The target is glutamate racemase from Caldisericota, or possibly one domain of it. The binding site spans helices and loops, with hydrophobic side chains lying among charged, mostly acidic ones.

Target sequence: MANPKPIGIFDSGVGGLSVVRSIRKVLPNENIIYVGDLKHFPYGTKTEEEVKTFAKNITKFLISQGVKLIIVACNTVSSIAMDDLRVLAKPIEVIGMIQSGAEYAVKTTKIKKVGVISTPLTARKHAYKNEIKKLDSSIEVFEVGSQELVNLVEDGVSFNDYACALAREKLEEPLSNGIDTLVLGCTHFPFLYKVVKNVVGEKVEVIDPAEYIAIRTVEYLKEIGENKDSQKTVFYTTYDKDSFKEKLSLFLDIENPEVYEVDI

The binder is a nanobody (VHH) that starts as: QVQLQESGGGLVQPGGSLRLSCAASGSISSINKMGWYRQTPGNQRELVATINSLFPPKYADSLKGRFTISRENAENTVYLQMNSLKPEDTAIYYCKYLKLTADGDVAAYWGQGTQVTVSS

Predicted starting complex, target first:
């Protein structure tokens, strides 16, 4: 079954480009539409009602572009708006970051003990814990946050003894409880993979939700069809397309990317 | 917040070689892209080569094989090895640094440029 309709992916900024990269790796022939809502970035400073409104408007735009699937690559939107978006997009399927990360953890854990490392805000809201418990209430979840590890990524650190010591401190509780799975619950933490893996050891499976979104998309396209024609990836931003085009070059190896500015 | 120190430019005869260096300091990000651009009078800056933590180096098509970009990981220093230089390579060479900021934005920084002159 052939289905040339694009996959729609959106985020508040550029973090969702890691999902675009994951999709292109396993589904190189799929058409992709990406929306980065730079006009309203960052979503972390907005009210929940504001974020829901932004997400609904982007979803309406993606529907108008004829997408066959919507991927919410924003953890904030994924934590608060998924039900609203699914109603709005029906019958188009909507896949979210936190729900996908929780699903990945449930399928990965063998002893039902899962750690999550995220931002302090995400950890305080228990966003991953709540989603994991909805899928399997018998799973013990140890969710910790670290702004310091986020800051190390921002300061250019990918691996050193200080980062390992800090990660060991932050992961002490999950590790002392015998987790077998650790979720990277922030888009910064995959860049510290070597640090995290060094600390948790070979017996703990470290998982990135963006990788599972790609896997789930492969499975879903078996139901609705894949693109058989030539591939096209189109990018939309709500602010300053020249700046957005430059940001793309950090995350994706695409020559002369097609970028438009839209008022959403 | 990012400072770029360029060096290695100068005067060289056709067929000669130069090695440019650019050291980045300050608020360095592990998610970055560095590169070299060049500019002749009256023209826009043009890409020479870039190096990215996620991807292999990229080169302008006309320069591939003569120029090689490399990076010293621990120092955030990039080098441009320029071989078989031609008078057409005479230009000001600029180092550029792109970084992902804490807010998820992208900041761009340019060096002051270093003159490369290939005498005809």
């Amino acid at each position: 079954m052939a289905n040339p309709k694009p996959i729609g992916i959106f985020d508040s900024g550029v973090g969702g480009l890691s999902v675009v990269r994951s999709i292109r790796k396993v589904l190189p022939n799929e058409n992709i539409i990406y929306v980065g809502d730079l006009k309203h970035f960052p979503y972390g400073t907005k009210t929940e009602e504001e974020v829901k409104t932004f997400a609904k408007n982007i979803t309406k735009f993606l529907i108008s572009q004829g997408v066959k699937l919507i991927i919410v690559a924003c953890n904030t939107v994924s934590s608060i708006a998924m039900d609203d978006l699914r109603v709005l997009a029906k019958p188009i399927e909507v896949i979210g970051m936190i729900q996908s990360g929780a699903e990945y953890a449930v399928k990965t854990t063998k002893i039902k003990k899962v750690g999550v490392i995220s931002t302090p805000l995400t950890a305080r809201k228990h966003a991953y814990k709540n989603e994991i418990k909805k899928l399997d209430s018998s799973i013990e979840v140890f969710e910790v946050g670290s702004q310091e590890l986020v800051n190390l990524v921002e300061d250019g650190v990918s691996f050193n003894d200080y980062a390992c010591a800090l990660a060991r401190e932050k992961l002490e509780e999950p590790l002392s409880n015998g987790i077998d799975t650790l979720v990277l619950g922030c888009t910064h933490f995959p860049f510290l993979y070597k640090v995290v893996k060094n600390v948790v050891g070979e017996k703990v499976e470290v998982i990135d939700p963006a990788e599972y979104i790609a896997i789930r998309t492969v499975e879903y396209l078996k139901e609705i069809g894949e693109n058989k024609d030539s591939q096209k990836t189109v990018f939309y931003t709500t602010y300053d397309k020249d700046s957005f085009k430059e940001k793309l070059s950090l995350f994706l190896d695409i020559e002369n990317p097609e970028v438009y500015e839209v008022d959403i | 917040q990012v400072q770029l120190q360029e060096s290695g430019g100068g005067l060289v005869q056709p067929g000669g070689s130069l090695r440019l260096s650019c050291a980045a300091s300050g608020s360095i990000s592990s998610i970055n892209k560095m590169g070299w651009y060049r500019q002749t009078p009256g023209n826009q800056r043009e890409l020479v080569a870039t190096i990215n933590s996620l991807f292999p180096p990229k080169y302008a098509d006309s320069l591939k094989g003569r120029f090689t970009i490399s990076r010293e990981n621990a120092e955030n220093t990039v080098y441009l090895q320029m071989n078989s230089l031609k008078p057409e390579d005479t230009a000001i060479y600029y180092c550029k640094y792109l970084k992902l900021t804490a807010d998820g934005d992208v900041a761009a920084y340019w060096g002051q440029g270093t003159q490369v002159t290939v005498s005809s």

All structures and effects on binding described here come from computation, and none has been measured. Residues are numbered sequentially along each chain, not by an antibody scheme. Each round mutates the incumbent, the best binder design so far, and a mutation carries forward only if its variant takes over.

## Round 1: Phe55Val

How does the Phe55Val variant bind compared with the starting design? It is predicted to bind more weakly. In CDR2, Phe55 rests against target Phe251, Leu252 and Asp253. With valine there is no reliable model of the complex, perhaps because the shorter side chain cannot cover that surface.

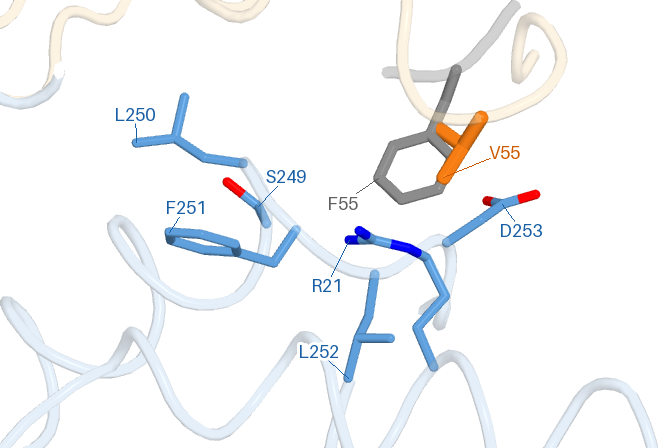
Phe55Val near target Arg21 and Ser249 to Asp253, with the old side chain gray, the new one orange and target residues blue. Only one of the repeated predictions is pictured each time, with dashes for its possible hydrogen bonds; the text goes by what most predictions agree on, which may be fewer bonds.

## Round 2: Thr101Val

True or false: would Thr101Val favor binding? False; it is predicted to disfavor it. Thr101 in CDR3 only grazes target Glu154, yet the variant cannot be placed with confidence. Valine swaps a hydroxyl for a methyl group, so polarity may matter beside this acidic residue.

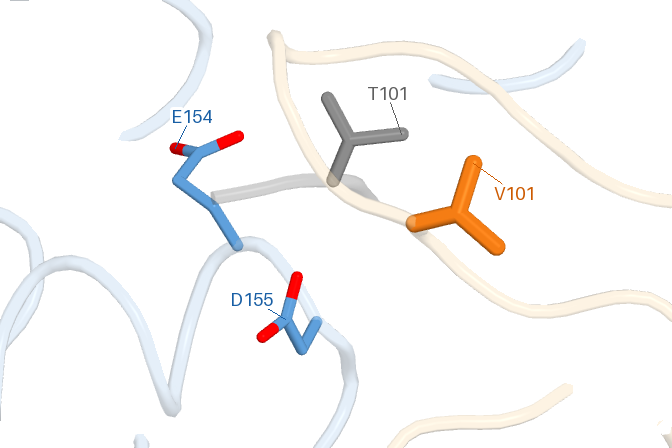
Thr101Val beside target Glu154 and Asp155.

## Round 3: Lys33Leu

If Lys33Leu is introduced, is binding predicted to drop? Yes, it is. Lys33 in CDR1 makes only light contact with target Ser249 and Leu250, and leucine leaves the binding geometry uncertain. Losing a positive charge near an acidic surface is a plausible cost.

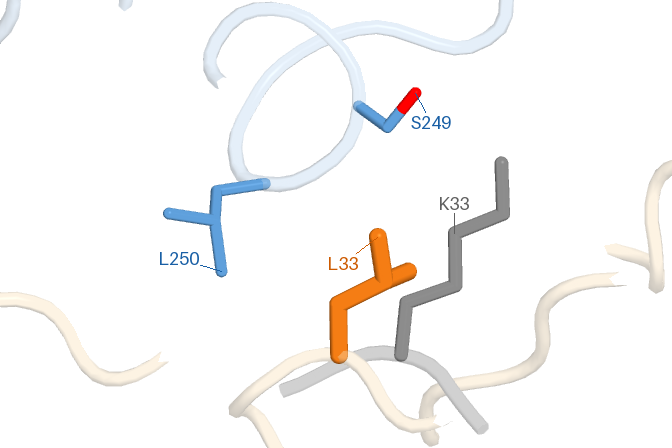
Lys33Leu beside target Ser249 and Leu250.

## Round 4: Ser30Trp

What does Ser30Trp do to target engagement? Weaker engagement is predicted. Ser30 in CDR1 hydrogen-bonds to the backbone of target Val153 and sits against target Gly156. The variant finds no convincing fit, suggesting that tryptophan is too bulky or too hydrophobic for this loop.

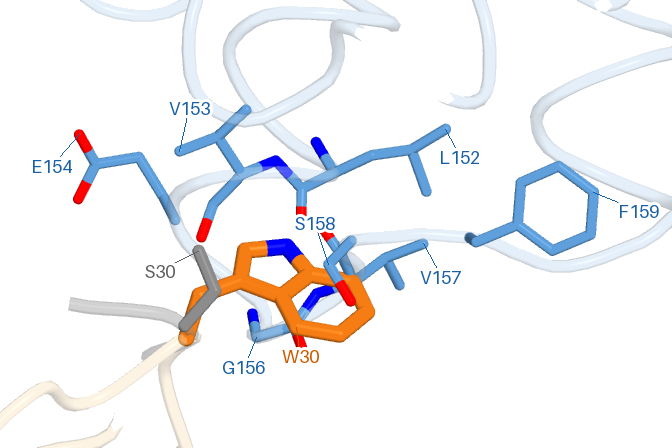
Ser30Trp, laid onto the earlier design's pose, beside target Val153, Gly156 and their neighbors.

## Round 5: Asp103Gly

Does Asp103Gly make the nanobody bind better? No, it is predicted to bind worse. Asp103 in CDR3 just brushes target Phe41, and the variant has no dependable pose. So faint a contact does not explain the loss, though glycine may loosen the loop.

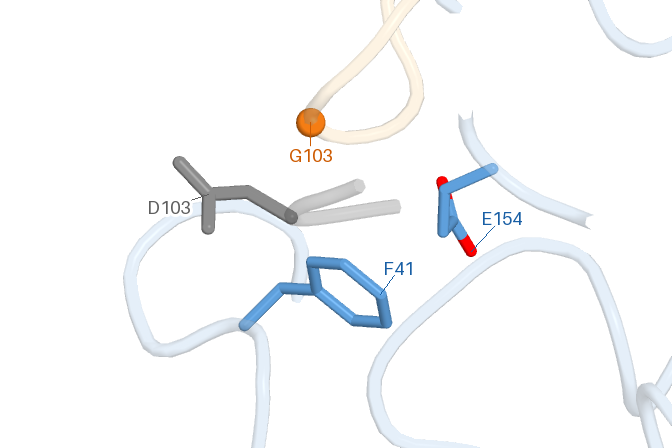
Asp103Gly near target Phe41 and Glu154.

## Round 6: Asp103Arg

Is the Asp103Arg variant a stronger binder? Yes, it is predicted to be far stronger, and it becomes the incumbent. Arginine keeps the faint contact with target Phe41 and adds another with target Glu154.

The larger changes lie elsewhere. Binder Lys33 gains salt bridges to target Asp253 and Glu255 and a hydrogen bond to the backbone of target Ser249. Binder Lys58 loses its salt bridge to that aspartate, while binder Ile28 and Ser30 lose backbone-to-backbone hydrogen bonds with target Gly156 and Val153, respectively. Reversing the charge may suit the acidic site and let the nanobody settle differently.

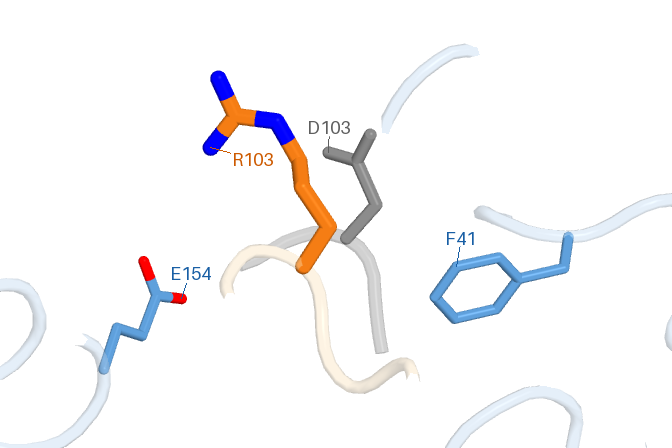
Asp103Arg near target Phe41 and Glu154.

## Round 7: Leu54Phe

How does the Leu54Phe variant compare with the incumbent? Its modelled binding is much weaker. Leu54 in CDR2 nestles against target Phe191 and Phe251. Phenylalanine is also hydrophobic, but yields no trustworthy complex, which suggests that size and shape matter here.

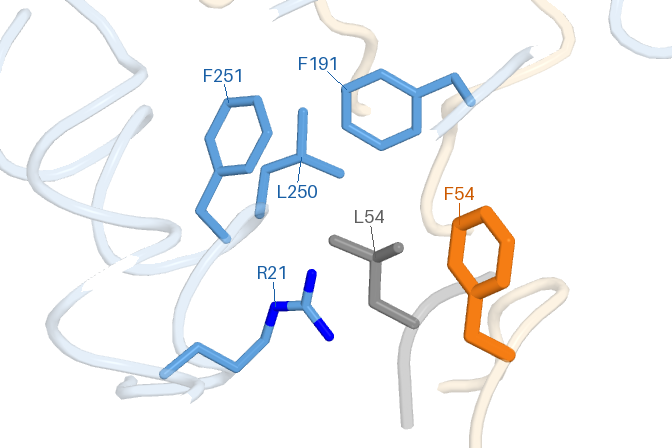
Leu54Phe, laid onto the earlier design's pose, near target Arg21, Phe191, Leu250 and Phe251.

## Round 8: Pro56Gly and Lys58Pro

True or false: would Pro56Gly with Lys58Pro favor binding? False; the pair is predicted to disfavor it strongly. In CDR2, Pro56 skims target Asp253 and Lys58 hydrogen-bonds to that residue's backbone. The variant's placement is uncertain. Removing one proline and adding another could reshape the loop, but neither mutation can be blamed alone.

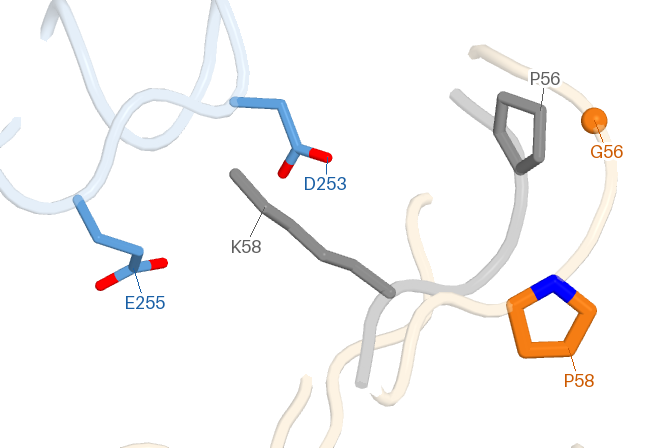
Pro56Gly and Lys58Pro, laid onto the earlier design's pose, near target Asp253 and Glu255.

## Round 9: Gly104Asn

With Gly104Asn, is binding predicted to drop? Yes, sharply. Gly104 in CDR3 scarcely meets target Val14 and Lys247, whereas asparagine presses against target Val14 and Phe41. Binder Lys58 regains its salt bridge to target Asp253, and binder Leu47 loses its packing against target Glu255. These contacts do not account for so large a drop; the loop may need a backbone shape that glycine adopts more easily.

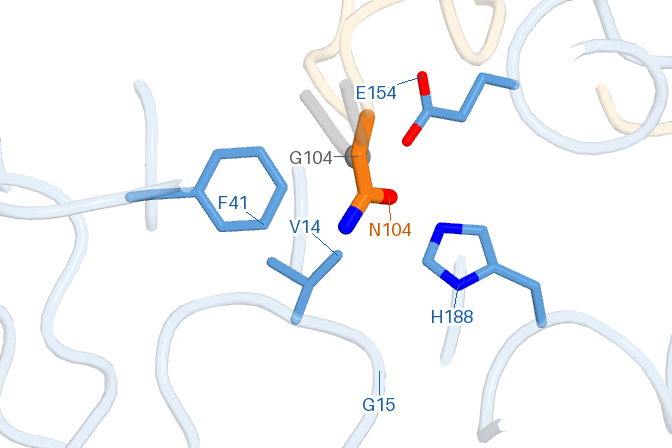
Gly104Asn near target Val14, Gly15, Phe41, Glu154 and His188.

## Round 10: Ser30Asp and Lys58Met

What do Ser30Asp and Lys58Met together mean for engagement? It is predicted to strengthen, and both join Arg103 in the incumbent. Binder Ser30 hydrogen-bonds to the backbone of target Gly156. Asp30 bonds backbone to backbone with that glycine, lies against target Val157 and Ser158, and hydrogen-bonds to the latter's backbone.

Binder Met58 trades lysine's hydrogen bond to the target Asp253 backbone for packing against target Asp253 and Glu255. In CDR3, Leu100 gains contact with target Val153, and Ala102 a backbone-to-backbone hydrogen bond with target Glu154. The broader contact may explain the gain, but the credit cannot be divided between the mutations.

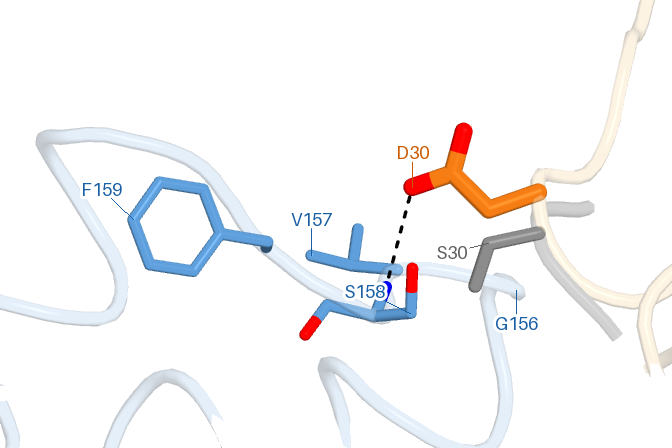
Ser30Asp beside target Gly156, Val157, Ser158 and Phe159.

## Round 11: Val106Tyr

Does Val106Tyr improve binding? No, computed binding is far worse. Val106 in CDR3 is tucked against target Glu246, Lys247, Leu250 and Phe251. No credible arrangement emerges with tyrosine, whose ring probably lacks room against this helical surface.

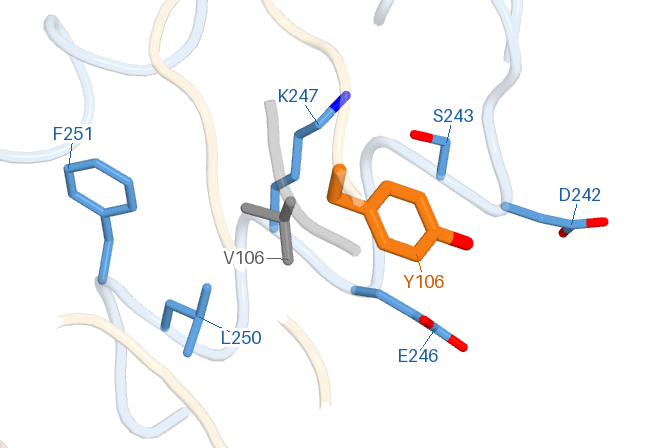
Val106Tyr near target Glu246, Lys247, Leu250 and Phe251.

## Round 12: Leu54Ala

Is the Leu54Ala variant a stronger binder? No, it is expected to be much weaker. The variant cannot be positioned reliably, and alanine is probably too short to reach target Phe191 and Phe251 as leucine does.

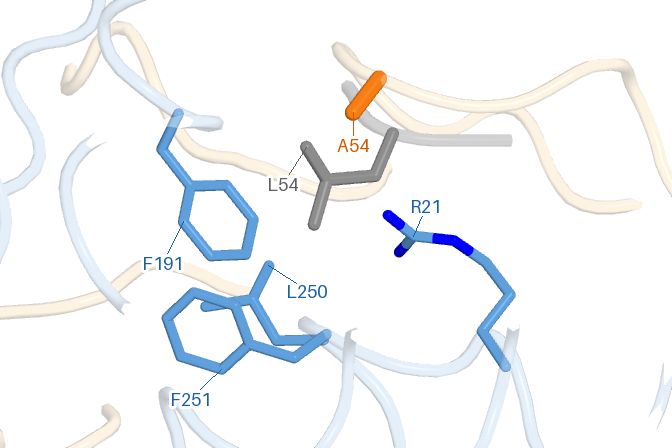
Leu54Ala near target Arg21, Phe191, Leu250 and Phe251.

## Round 13: Thr101Gln

How does the Thr101Gln variant bind relative to the incumbent? It is predicted to bind more tightly, and it takes over. Threonine grazes target Glu154, glutamine also brushes target Asp155, and binder Ile31 gains packing against target Leu250. These light contacts explain little, but together with the valine result they suggest that a longer polar side chain suits this acidic edge.

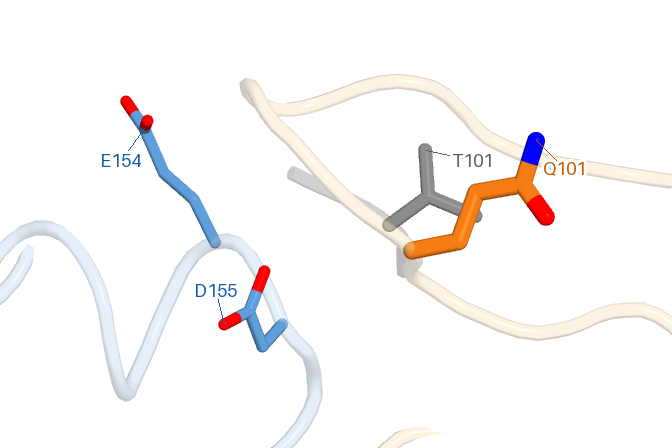
Thr101Gln beside target Glu154 and Asp155.

## Round 14: Leu54Ser

True or false: would Leu54Ser favor binding? False; a large loss is predicted. Where leucine meets target Phe191 and Phe251, serine holds no consistent contact. Binder Tyr37 also loses its packing against target Glu255, and binder Asn52 its hydrogen bond to target Asp253. Since phenylalanine and alanine fare poorly too, leucine seems to supply both the shape and the hydrophobicity this patch needs.

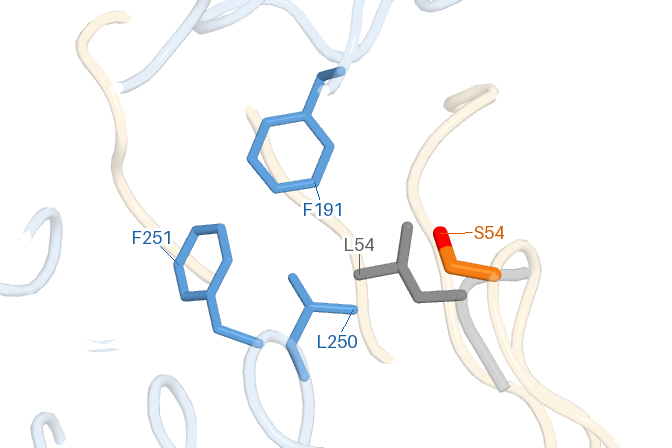
Leu54Ser near target Phe191, Leu250 and Phe251.

## Round 15: Asp30Leu

If Asp30Leu is introduced, is binding predicted to drop? Yes, steeply. Binder Asp30 hydrogen-bonds with target Gly156 and Ser158 and rests on target Val157, while the leucine variant has no well-defined pose. Leucine's side chain cannot form hydrogen bonds and, like tryptophan, may be too large and oily here.

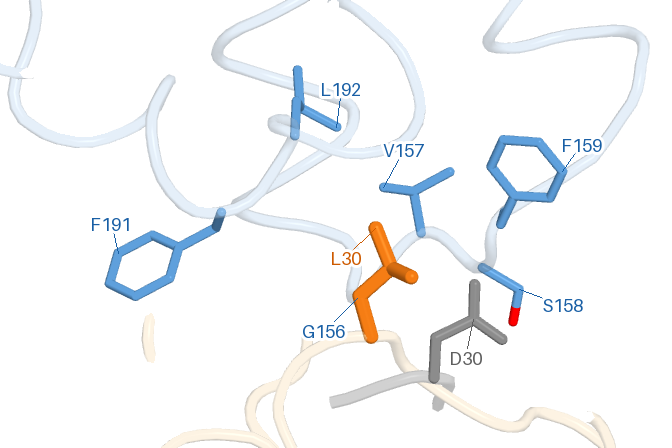
Asp30Leu near target Gly156 to Phe159, Phe191 and Leu192.

## What the target wants

The best design carries Ser30Asp, Lys58Met, Thr101Gln and Asp103Arg. It is predicted to bind far better than the start, and its interface is modelled with confidence.

Final sequence: QVQLQESGGGLVQPGGSLRLSCAASGSISDINKMGWYRQTPGNQRELVATINSLFPPMYADSLKGRFTISRENAENTVYLQMNSLKPEDTAIYYCKYLKLQARGDVAAYWGQGTQVTVSS

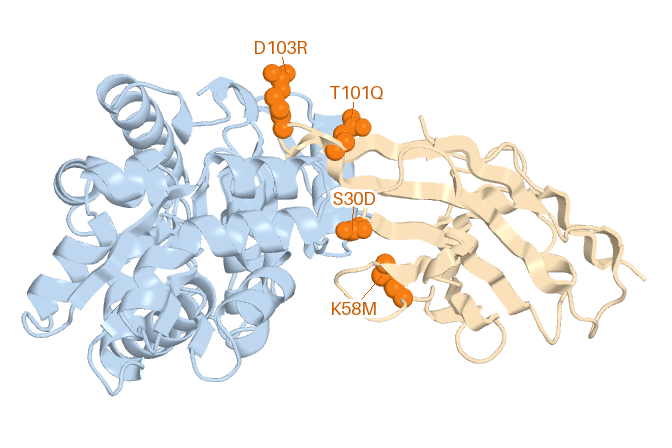
The final complex, with the target pale blue, the binder pale orange and side chains that differ from the start as orange spheres.

The predictions favor a closely fitted hydrophobic center, with binder Leu54, Phe55 and Val106 covering target Phe191 and Leu250 to Leu252. Around it they favor positive charge: binder Lys33 pairs with target Asp253 and Glu255, and the untested binder Lys96 with target Glu246. Arginine is preferred at binder position 103 and glutamine at 101, although both touch the target only lightly. Binder position 30 appears to want a small polar side chain, with aspartate favored when accompanied by Met58.

In the binder, the predictions argue against resizing Leu54, shrinking Phe55, enlarging Val106, or placing hydrophobic side chains at 30, 33 or 101. They also suggest caution with mutations that add or remove glycine or proline in the binding loops.